Design of a minibinder against an anti-sigma factor antagonist

The target is an anti-sigma factor antagonist from Peptoniphilaceae.

Target sequence: MFKANIEEKNDHLLVKLIGDLDVYSKEDFSKFCDESLKNTDTDFIIDLEKLDYIDSTGLGMFINIYKDQKEKDKSVKIINPKENIKKLFKITDISDLFEMEE

Starting binder sequence: NNNSGDFEPDEEILRKILEAAESGKDDDLDALARELVEEGISEMDAKLHIFEVANRIQRDGSISDETKEFMFRQLARLLRKFKKYLREANQ

A model of the two together, with the target as the first chain:
């Protein structure tokens, strides 16, 4: 089951994603973004430590977050992707869009 | 209301990408990269389509790890060719 949790830090929001981010969790994550991320004025760190799976639908949602943040002159950083997800990010050269930790 | 969170991959494009990655022939990758540029596919849409193919390959238990690695290399080659031709088309 997909879940998203938020922790407010001094200079960013820490967003923890759990489970599978795909077409089936799309509506849940979209609602989370609208309720918790859309009307903010701070940087985001998205923690993928507990995210097991992401498909192109999920990646598209990250791109929307990036675009919204760029309009606010704020950043999105991705941390702790599992190896299978990190490999997909490398193949698509997605680090062009996001700050990512090694 | 079709934000990028509503990305729906074009199954014909996915099929072409998969077939080119399976073959690994430079001519096939080159031709597909040029075709995608000519069709007006954005760099972001190309990345999303390649991501979807890579994800499907990674999760397919019938494909050996060696074949998956080969196909991933072909997907990276395709993206490089696409970016190259996209830059040339925009000059």
């Amino acid at each position: 089951m997909f879940k998203a949790n938020i922790e407010e830090k001094n200079d960013h929001l820490l967003v923890k994603l759990i489970g599978d981010l795909d077409v089936y969790s799309k509506e849940d994550f979209s609602k989370f973004c609208d309720e918790s991320l859309k009307n903010t004025d701070t940087d985001f760190i998205i923690d993928l430590e507990k995210l097991d799976y992401i498909d192109s639908t999920g990646l598209g949602m990250f791109i929307n977050i990036y675009k919204d943040q760029k309009e606010k002159d704020k950043s999105v950083k991705i941390i702790n992707p599992k190896e299978n997800i990190k490999k997909l990010f490398k193949i698509t050269d997605i680090s062009d869009l996001f700050e990512m930790e090694e | 209301n079709n934000n990028s969170g509503d990305f729906e991959p074009d199954e014909e494009i996915l099929r072409k990408i998969l077939e080119a990655a399976e073959s690994g022939k430079d001519d096939d990758l080159d031709a597909l990269a040029r075709e995608l540029v000519e069709e007006g596919i954005s760099e972001m849409d190309a990345k999303l389509h390649i991501f979807e193919v890579a994800n499907r390959i990674q999760r397919d238990g019938s494909i050996s790890d060696e074949t998956k690695e080969f196909m991933f290399r072909q997907l990276a080659r395709l993206l490089r060719k696409f970016k190259k031709y996209l830059r040339e088309a925009n000059q």

All structures and binding outcomes here are computational predictions, and none has been measured.

Step 1. The first change is tyrosine in place of Ile50, a residue in the binder's third helix that only grazes target Ile91 and Thr92. Predicted affinity falls, and the starting design remains the parent sequence. The tyrosine merely brushes Thr92, while binder Lys47 gains a salt bridge to target Asp93. These contacts do not explain the decline.

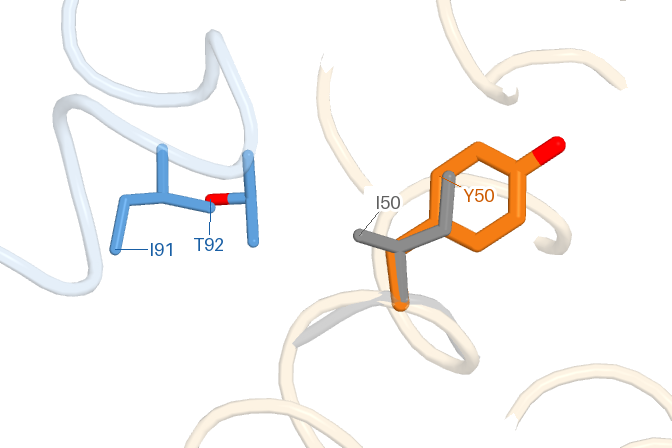
Tyrosine (orange) in place of binder Ile50 (gray), with target Ile91 and Thr92 in blue. Dashes in these pictures mark polar contacts in a single prediction; the text goes by what most predictions agree on, which may be fewer bonds.

Step 2. Serine goes in place of Phe51, whose ring extends from helix 3 to target Ile54, Asp55, Ser56, Leu59, Leu88, Phe89 and Thr92. The change is computed to be unfavorable. Serine reaches only Leu88, so the small polar side chain probably leaves this largely hydrophobic pocket underfilled.

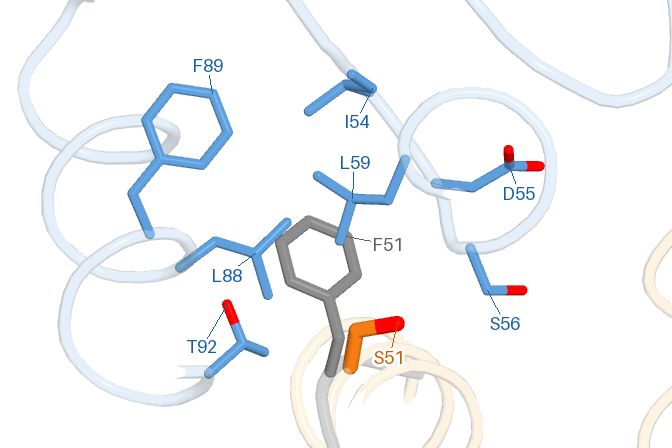
Serine in place of binder Phe51, with target residues including Leu59, Leu88 and Phe89.

Step 3. The binder's N-terminal loop takes tyrosine in place of Ser4, which hydrogen-bonds to target Asn64 and the backbone of Gly60. Predicted affinity rises, and this variant becomes the parent sequence. Tyr4 keeps the bond from its backbone to Asn64 and lies against target Gly60, Ile63 and Lys67. The surface covered by the ring likely outweighs the lost serine hydrogen bonds.

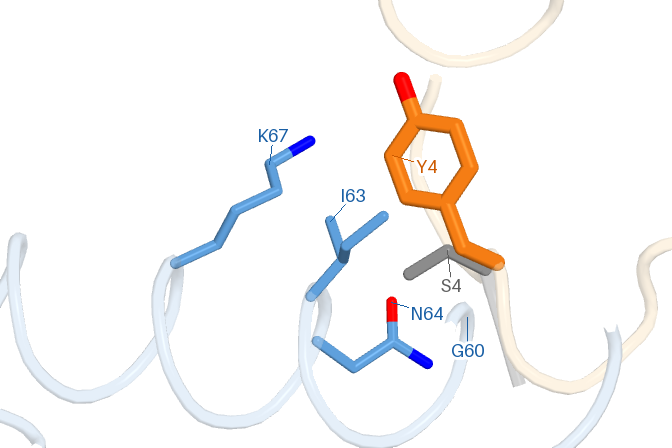
Tyrosine in place of binder Ser4, with target Gly60, Ile63, Asn64 and Lys67.

Step 4. Valine is tried in place of Glu8, a loop residue with no persistent target contact. The change is predicted to be harmless but brings no gain, and it is not kept. Valine also stays clear of the target, which may be why removing the charge matters little.

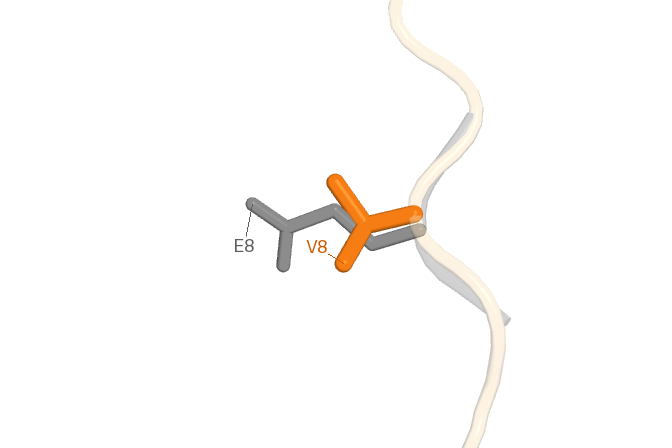
Valine in place of binder Glu8, with no target residue near enough to draw.

Step 5. Alanine in place of Phe51 alters the residue seated among target Ile54, Leu59, Leu88 and Phe89. Computed binding goes down sharply. Alanine meets only Leu88, and binder Tyr4 shifts away from target Gly60 and Ile63. A methyl group seems much too small for the pocket.

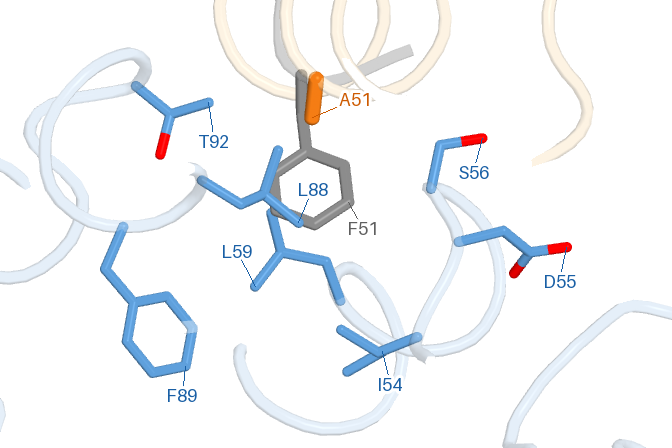
Alanine in place of binder Phe51, with target residues including Ile54, Leu59 and Leu88.

Step 6. Helix 3 receives tryptophan in place of Asn55, which hydrogen-bonds to target Tyr53 and rests against both it and Leu88. This is predicted to be very damaging. Tryptophan bonds to the target's Ile54 backbone and touches Asp55 and Leu88, but loses Tyr53. Binder Asn3 and Tyr4 also lose their bonds to target Asn64, suggesting that the bulky ring disturbs how the binder sits.

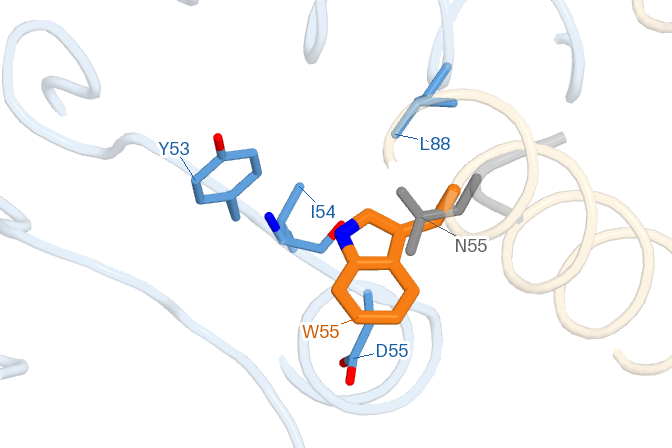
Tryptophan in place of binder Asn55, with target Tyr53, Ile54, Asp55 and Leu88.

Step 7. Histidine goes in place of Lys47, a helix 3 residue that hydrogen-bonds to the backbone of target Asp93. Predicted affinity falls steeply. Histidine bonds instead to the target's Thr92 backbone and contacts Leu97 and Met100, while the binder's N-terminal loop rearranges. A long, positive lysine probably suits the acidic surroundings better than a shorter, mostly neutral ring.

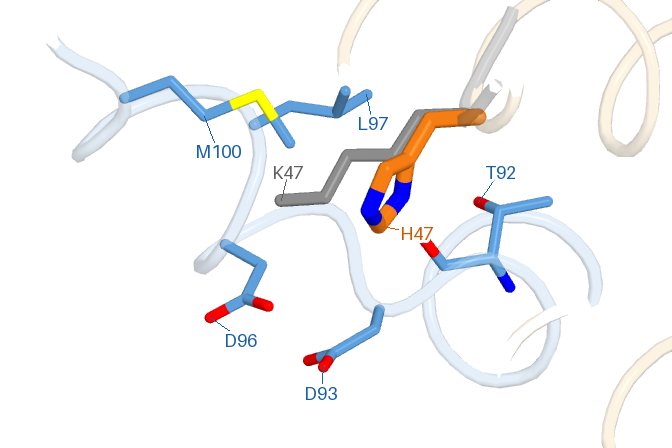
Histidine in place of binder Lys47, with target Thr92, Asp93, Asp96, Leu97 and Met100.

Step 8. The change is leucine in place of Phe51, which spans the target pocket from Ile54 to Leu88 and Phe89. It is predicted to be harmful. Leucine retains target Asp55, Ser56, Leu59 and Thr92 but misses Ile54, Leu88 and Phe89. Hydrophobic character is apparently insufficient without the reach to cross the pocket.

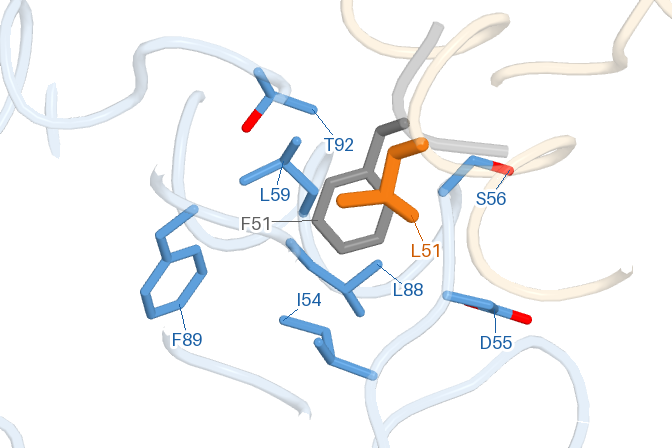
Leucine in place of binder Phe51, with target residues including Ser56, Leu59 and Thr92.

Step 9. Helix 4 takes lysine in place of Leu75, which leans on target Ile91. Computed binding drops greatly. The variant cannot be placed reliably on the target, so its contacts are unknown. One plausible cause is the cost of burying a charge against a hydrophobic side chain.

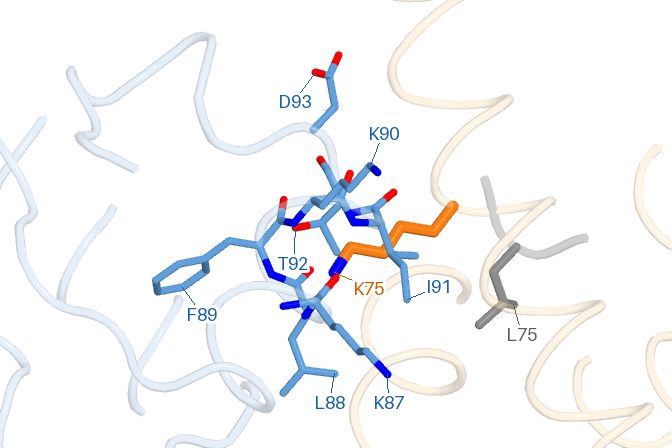
Lysine in place of binder Leu75, overlaid on the parent's pose, with target Lys87 through Asp93.

Step 10. Isoleucine is tried in place of Asn2, a loop residue in faint contact with target Asn64 and Lys67. The change is computed to be unfavorable. Isoleucine settles against target Asn64 and Asp68, but binder Asn3 loses its bond to Asn64, and Tyr4 leaves target Gly60 and Ile63. The new contacts may come at the expense of a better loop arrangement.

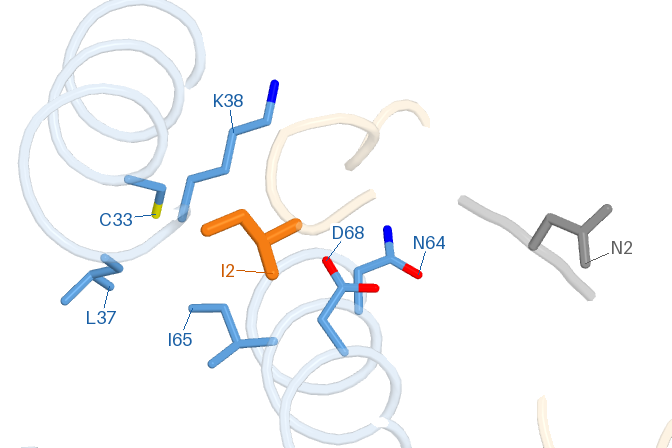
Isoleucine in place of binder Asn2, with the parent overlaid on the new pose near target Asn64, Ile65 and Asp68.

Step 11. Glycine goes in place of Tyr4, the loop residue covering target Gly60, Ile63 and Lys67. Predicted affinity falls. The bond from its backbone to target Asn64 survives, but the ring's contacts vanish. This points to the side chain as the useful part, though glycine may also loosen the loop.

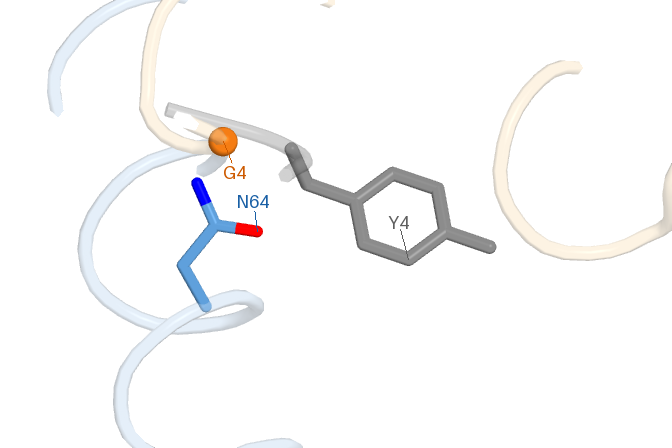
Glycine in place of binder Tyr4, with the parent overlaid on the new pose beside target Asn64.

Step 12. This step puts threonine in place of Leu48, which projects from helix 3 onto target Leu59 and Ile63. It is predicted to be strongly harmful. Threonine only skims target Ser56 and Leu59, and the binder's loop loses hydrogen bonds to target Asn64. The shorter, more polar side chain likely fails to cover the hydrophobic patch.

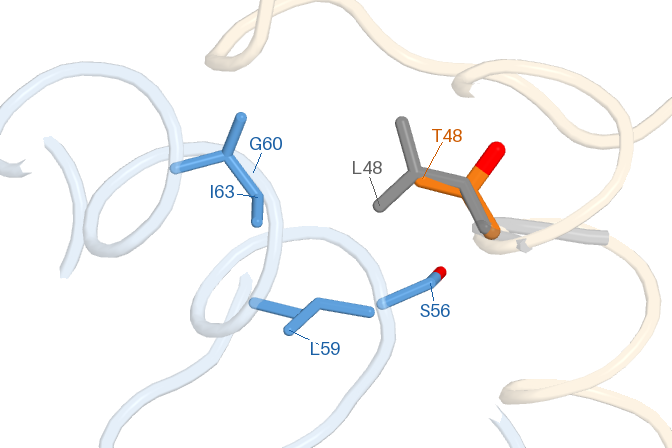
Threonine in place of binder Leu48, with target Ser56, Leu59, Gly60 and Ile63.

Step 13. Aspartate goes in place of Thr67, a helix 4 residue without a stable target contact. The change is predicted to be tolerated, with binding about level, and the parent sequence stays. Aspartate finds no partner either, so its charge presumably lies too far from the target to matter.

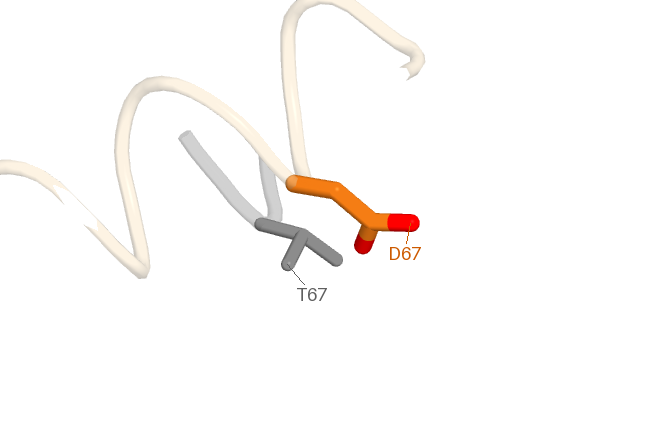
Aspartate in place of binder Thr67, with no target residue close enough to show.

Step 14. Alanine is tried in place of Tyr4, which contacts target Gly60, Ile63 and Lys67 and bonds to Asn64. Computed binding goes down. Alanine makes only glancing contact with Gly60 and Asn64. Since serine, glycine and alanine all trail tyrosine, this position appears to reward a larger side chain.

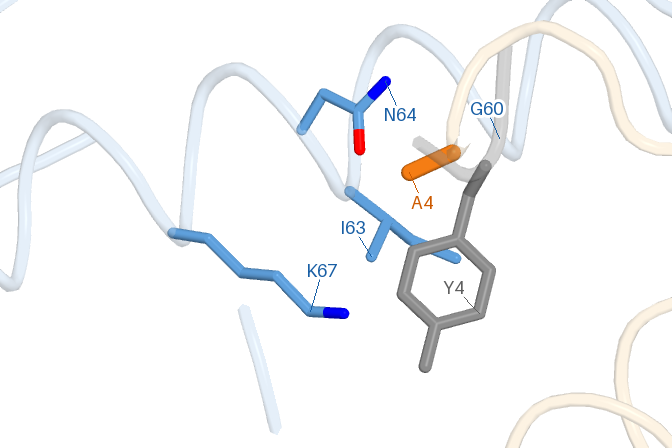
Alanine in place of binder Tyr4, with target Gly60, Ile63, Asn64 and Lys67.

Step 15. Helix 4 receives leucine in place of Phe72, which sits against target Ile91. Predicted affinity is essentially unchanged, and the change is not carried forward. Leucine preserves the Ile91 contact, suggesting that a hydrophobic side chain can serve here without being aromatic.

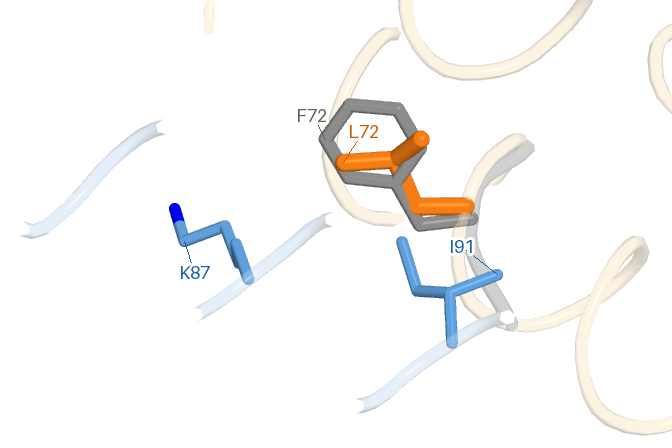
Leucine in place of binder Phe72, with target Lys87 and Ile91.

Step 16. Valine goes in place of Phe51, in the pocket lined by target Ile54, Leu59, Leu88 and Phe89. The change is predicted to be damaging. Valine reaches only target Ser56, Leu59 and Thr92, and binder Glu52 loses its bond to the Ser56 backbone. Like leucine, this branched side chain seems unable to span the pocket.

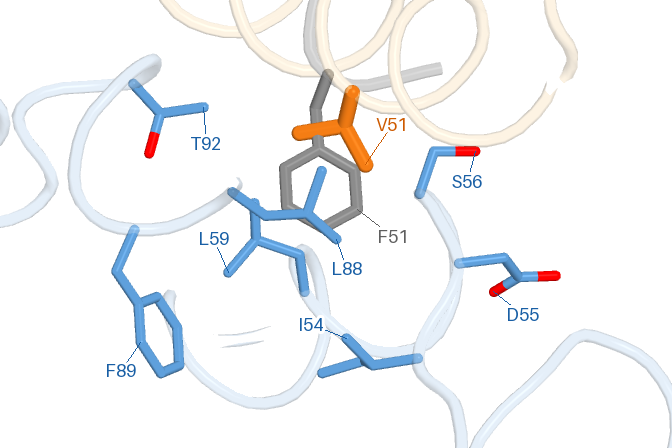
Valine in place of binder Phe51, with target residues including Ser56, Leu59 and Thr92.

Step 17. The change is threonine in place of Lys47, the binder's link to the backbone of target Asp93. Predicted affinity falls. Threonine touches target Thr92 but lacks that hydrogen bond, and binder Tyr4 moves off target Gly60 and Ile63. As with histidine, the loss of lysine's length and charge is a likely cause.

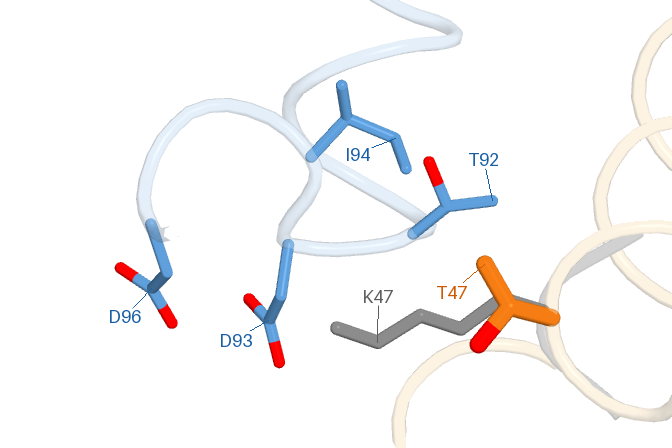
Threonine in place of binder Lys47, with target Thr92, Asp93, Ile94 and Asp96.

Step 18. Methionine is tried in place of Phe51, which contacts target Ile54, Asp55, Ser56, Leu59, Leu88, Phe89 and Thr92. The change is predicted to be advantageous and enters the parent sequence. Methionine keeps all these partners except Phe89. Binder Lys47 gains a bond to the target's Thr92 backbone, binder Asn55 trades its bond to target Tyr53 for one to the Ile54 backbone, and binder Glu52 loses some contact with target Ser56. The long, flexible chain may fit the pocket more comfortably than a rigid ring. Valine brings the same new backbone bonds, so they alone do not explain the gain.

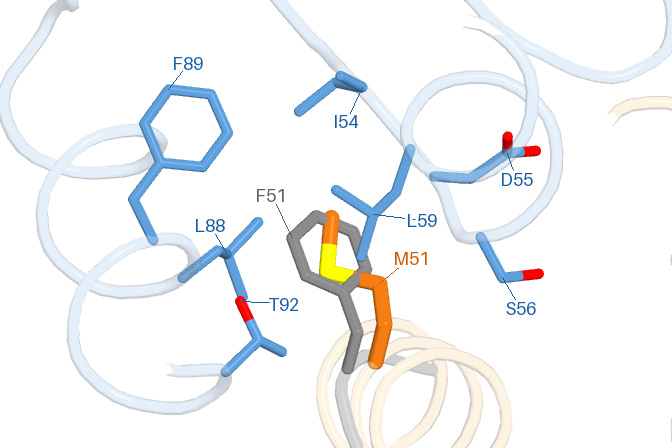
Methionine in place of binder Phe51, with target residues including Ile54, Leu59, Leu88 and Thr92.

Step 19. Asparagine goes in place of Asp6, a loop residue that forms a salt bridge with target Lys26. The change is computed to be highly unfavorable. Asparagine loses the bridge and only brushes target Asn64, while binder Asn3 and Tyr4 give up contacts of their own. Because the two side chains are similar in size, the negative charge is probably what anchors the loop.

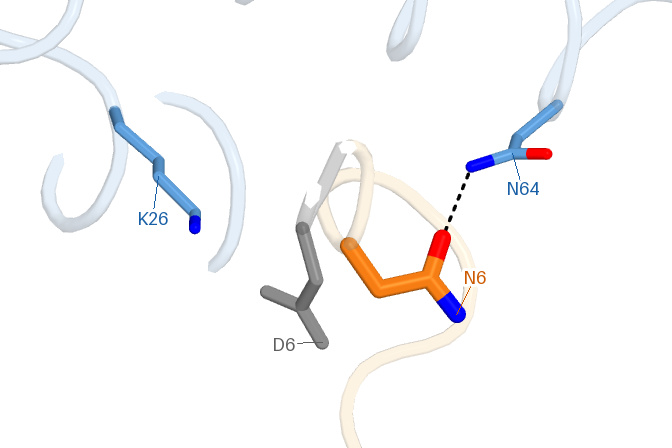
Asparagine in place of binder Asp6, with target Lys26 and Asn64.

The best design comes from step 18 and carries tyrosine in place of Ser4 and methionine in place of Phe51. Its predicted binding is far better than that of the starting design, and its interface is modelled with confidence.

Final binder sequence: NNNYGDFEPDEEILRKILEAAESGKDDDLDALARELVEEGISEMDAKLHIMEVANRIQRDGSISDETKEFMFRQLARLLRKFKKYLREANQ

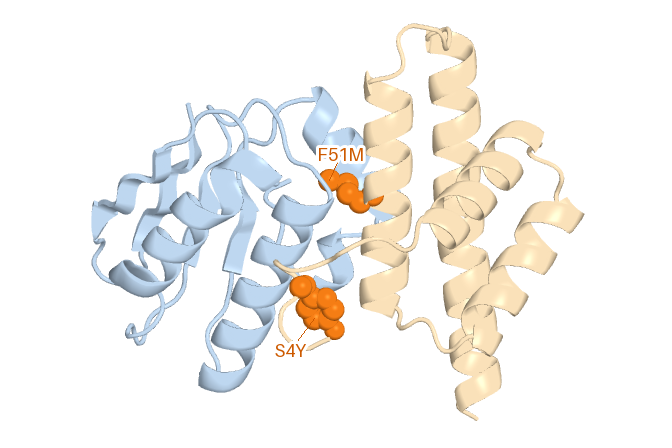
The final complex, with the target in pale blue, the binder in pale orange, and binder Tyr4 and Met51 as orange spheres.

Against this target, the predictions favor a hydrophobic center with enough reach. Binder position 51 does best with methionine, followed by phenylalanine, both of which span the pocket formed by target Ile54, Leu59, Leu88 and Thr92. Beside it, binder Leu48 covers target Leu59 and Ile63, while binder Leu75 and either phenylalanine or leucine at position 72 meet target Ile91.

Around that center, the predictions favor a large side chain such as tyrosine at binder position 4, lying over target Gly60, Ile63 and Lys67. They also favor complementary charges, with binder Asp6 facing target Lys26 and binder Lys47 facing target Asp93 and Asp96. At binder position 55, the compact, hydrogen-bonding asparagine is preferred to tryptophan.

The predictions argue against small or branched aliphatic side chains at binder position 51, small ones at 4, polar or charged ones at 48 and 75, and loss of charge at 6 or 47. A new contact that displaces the N-terminal loop, as with isoleucine at position 2, is also disfavored, while the changes tried away from the interface, at 8 and 67, make little computed difference.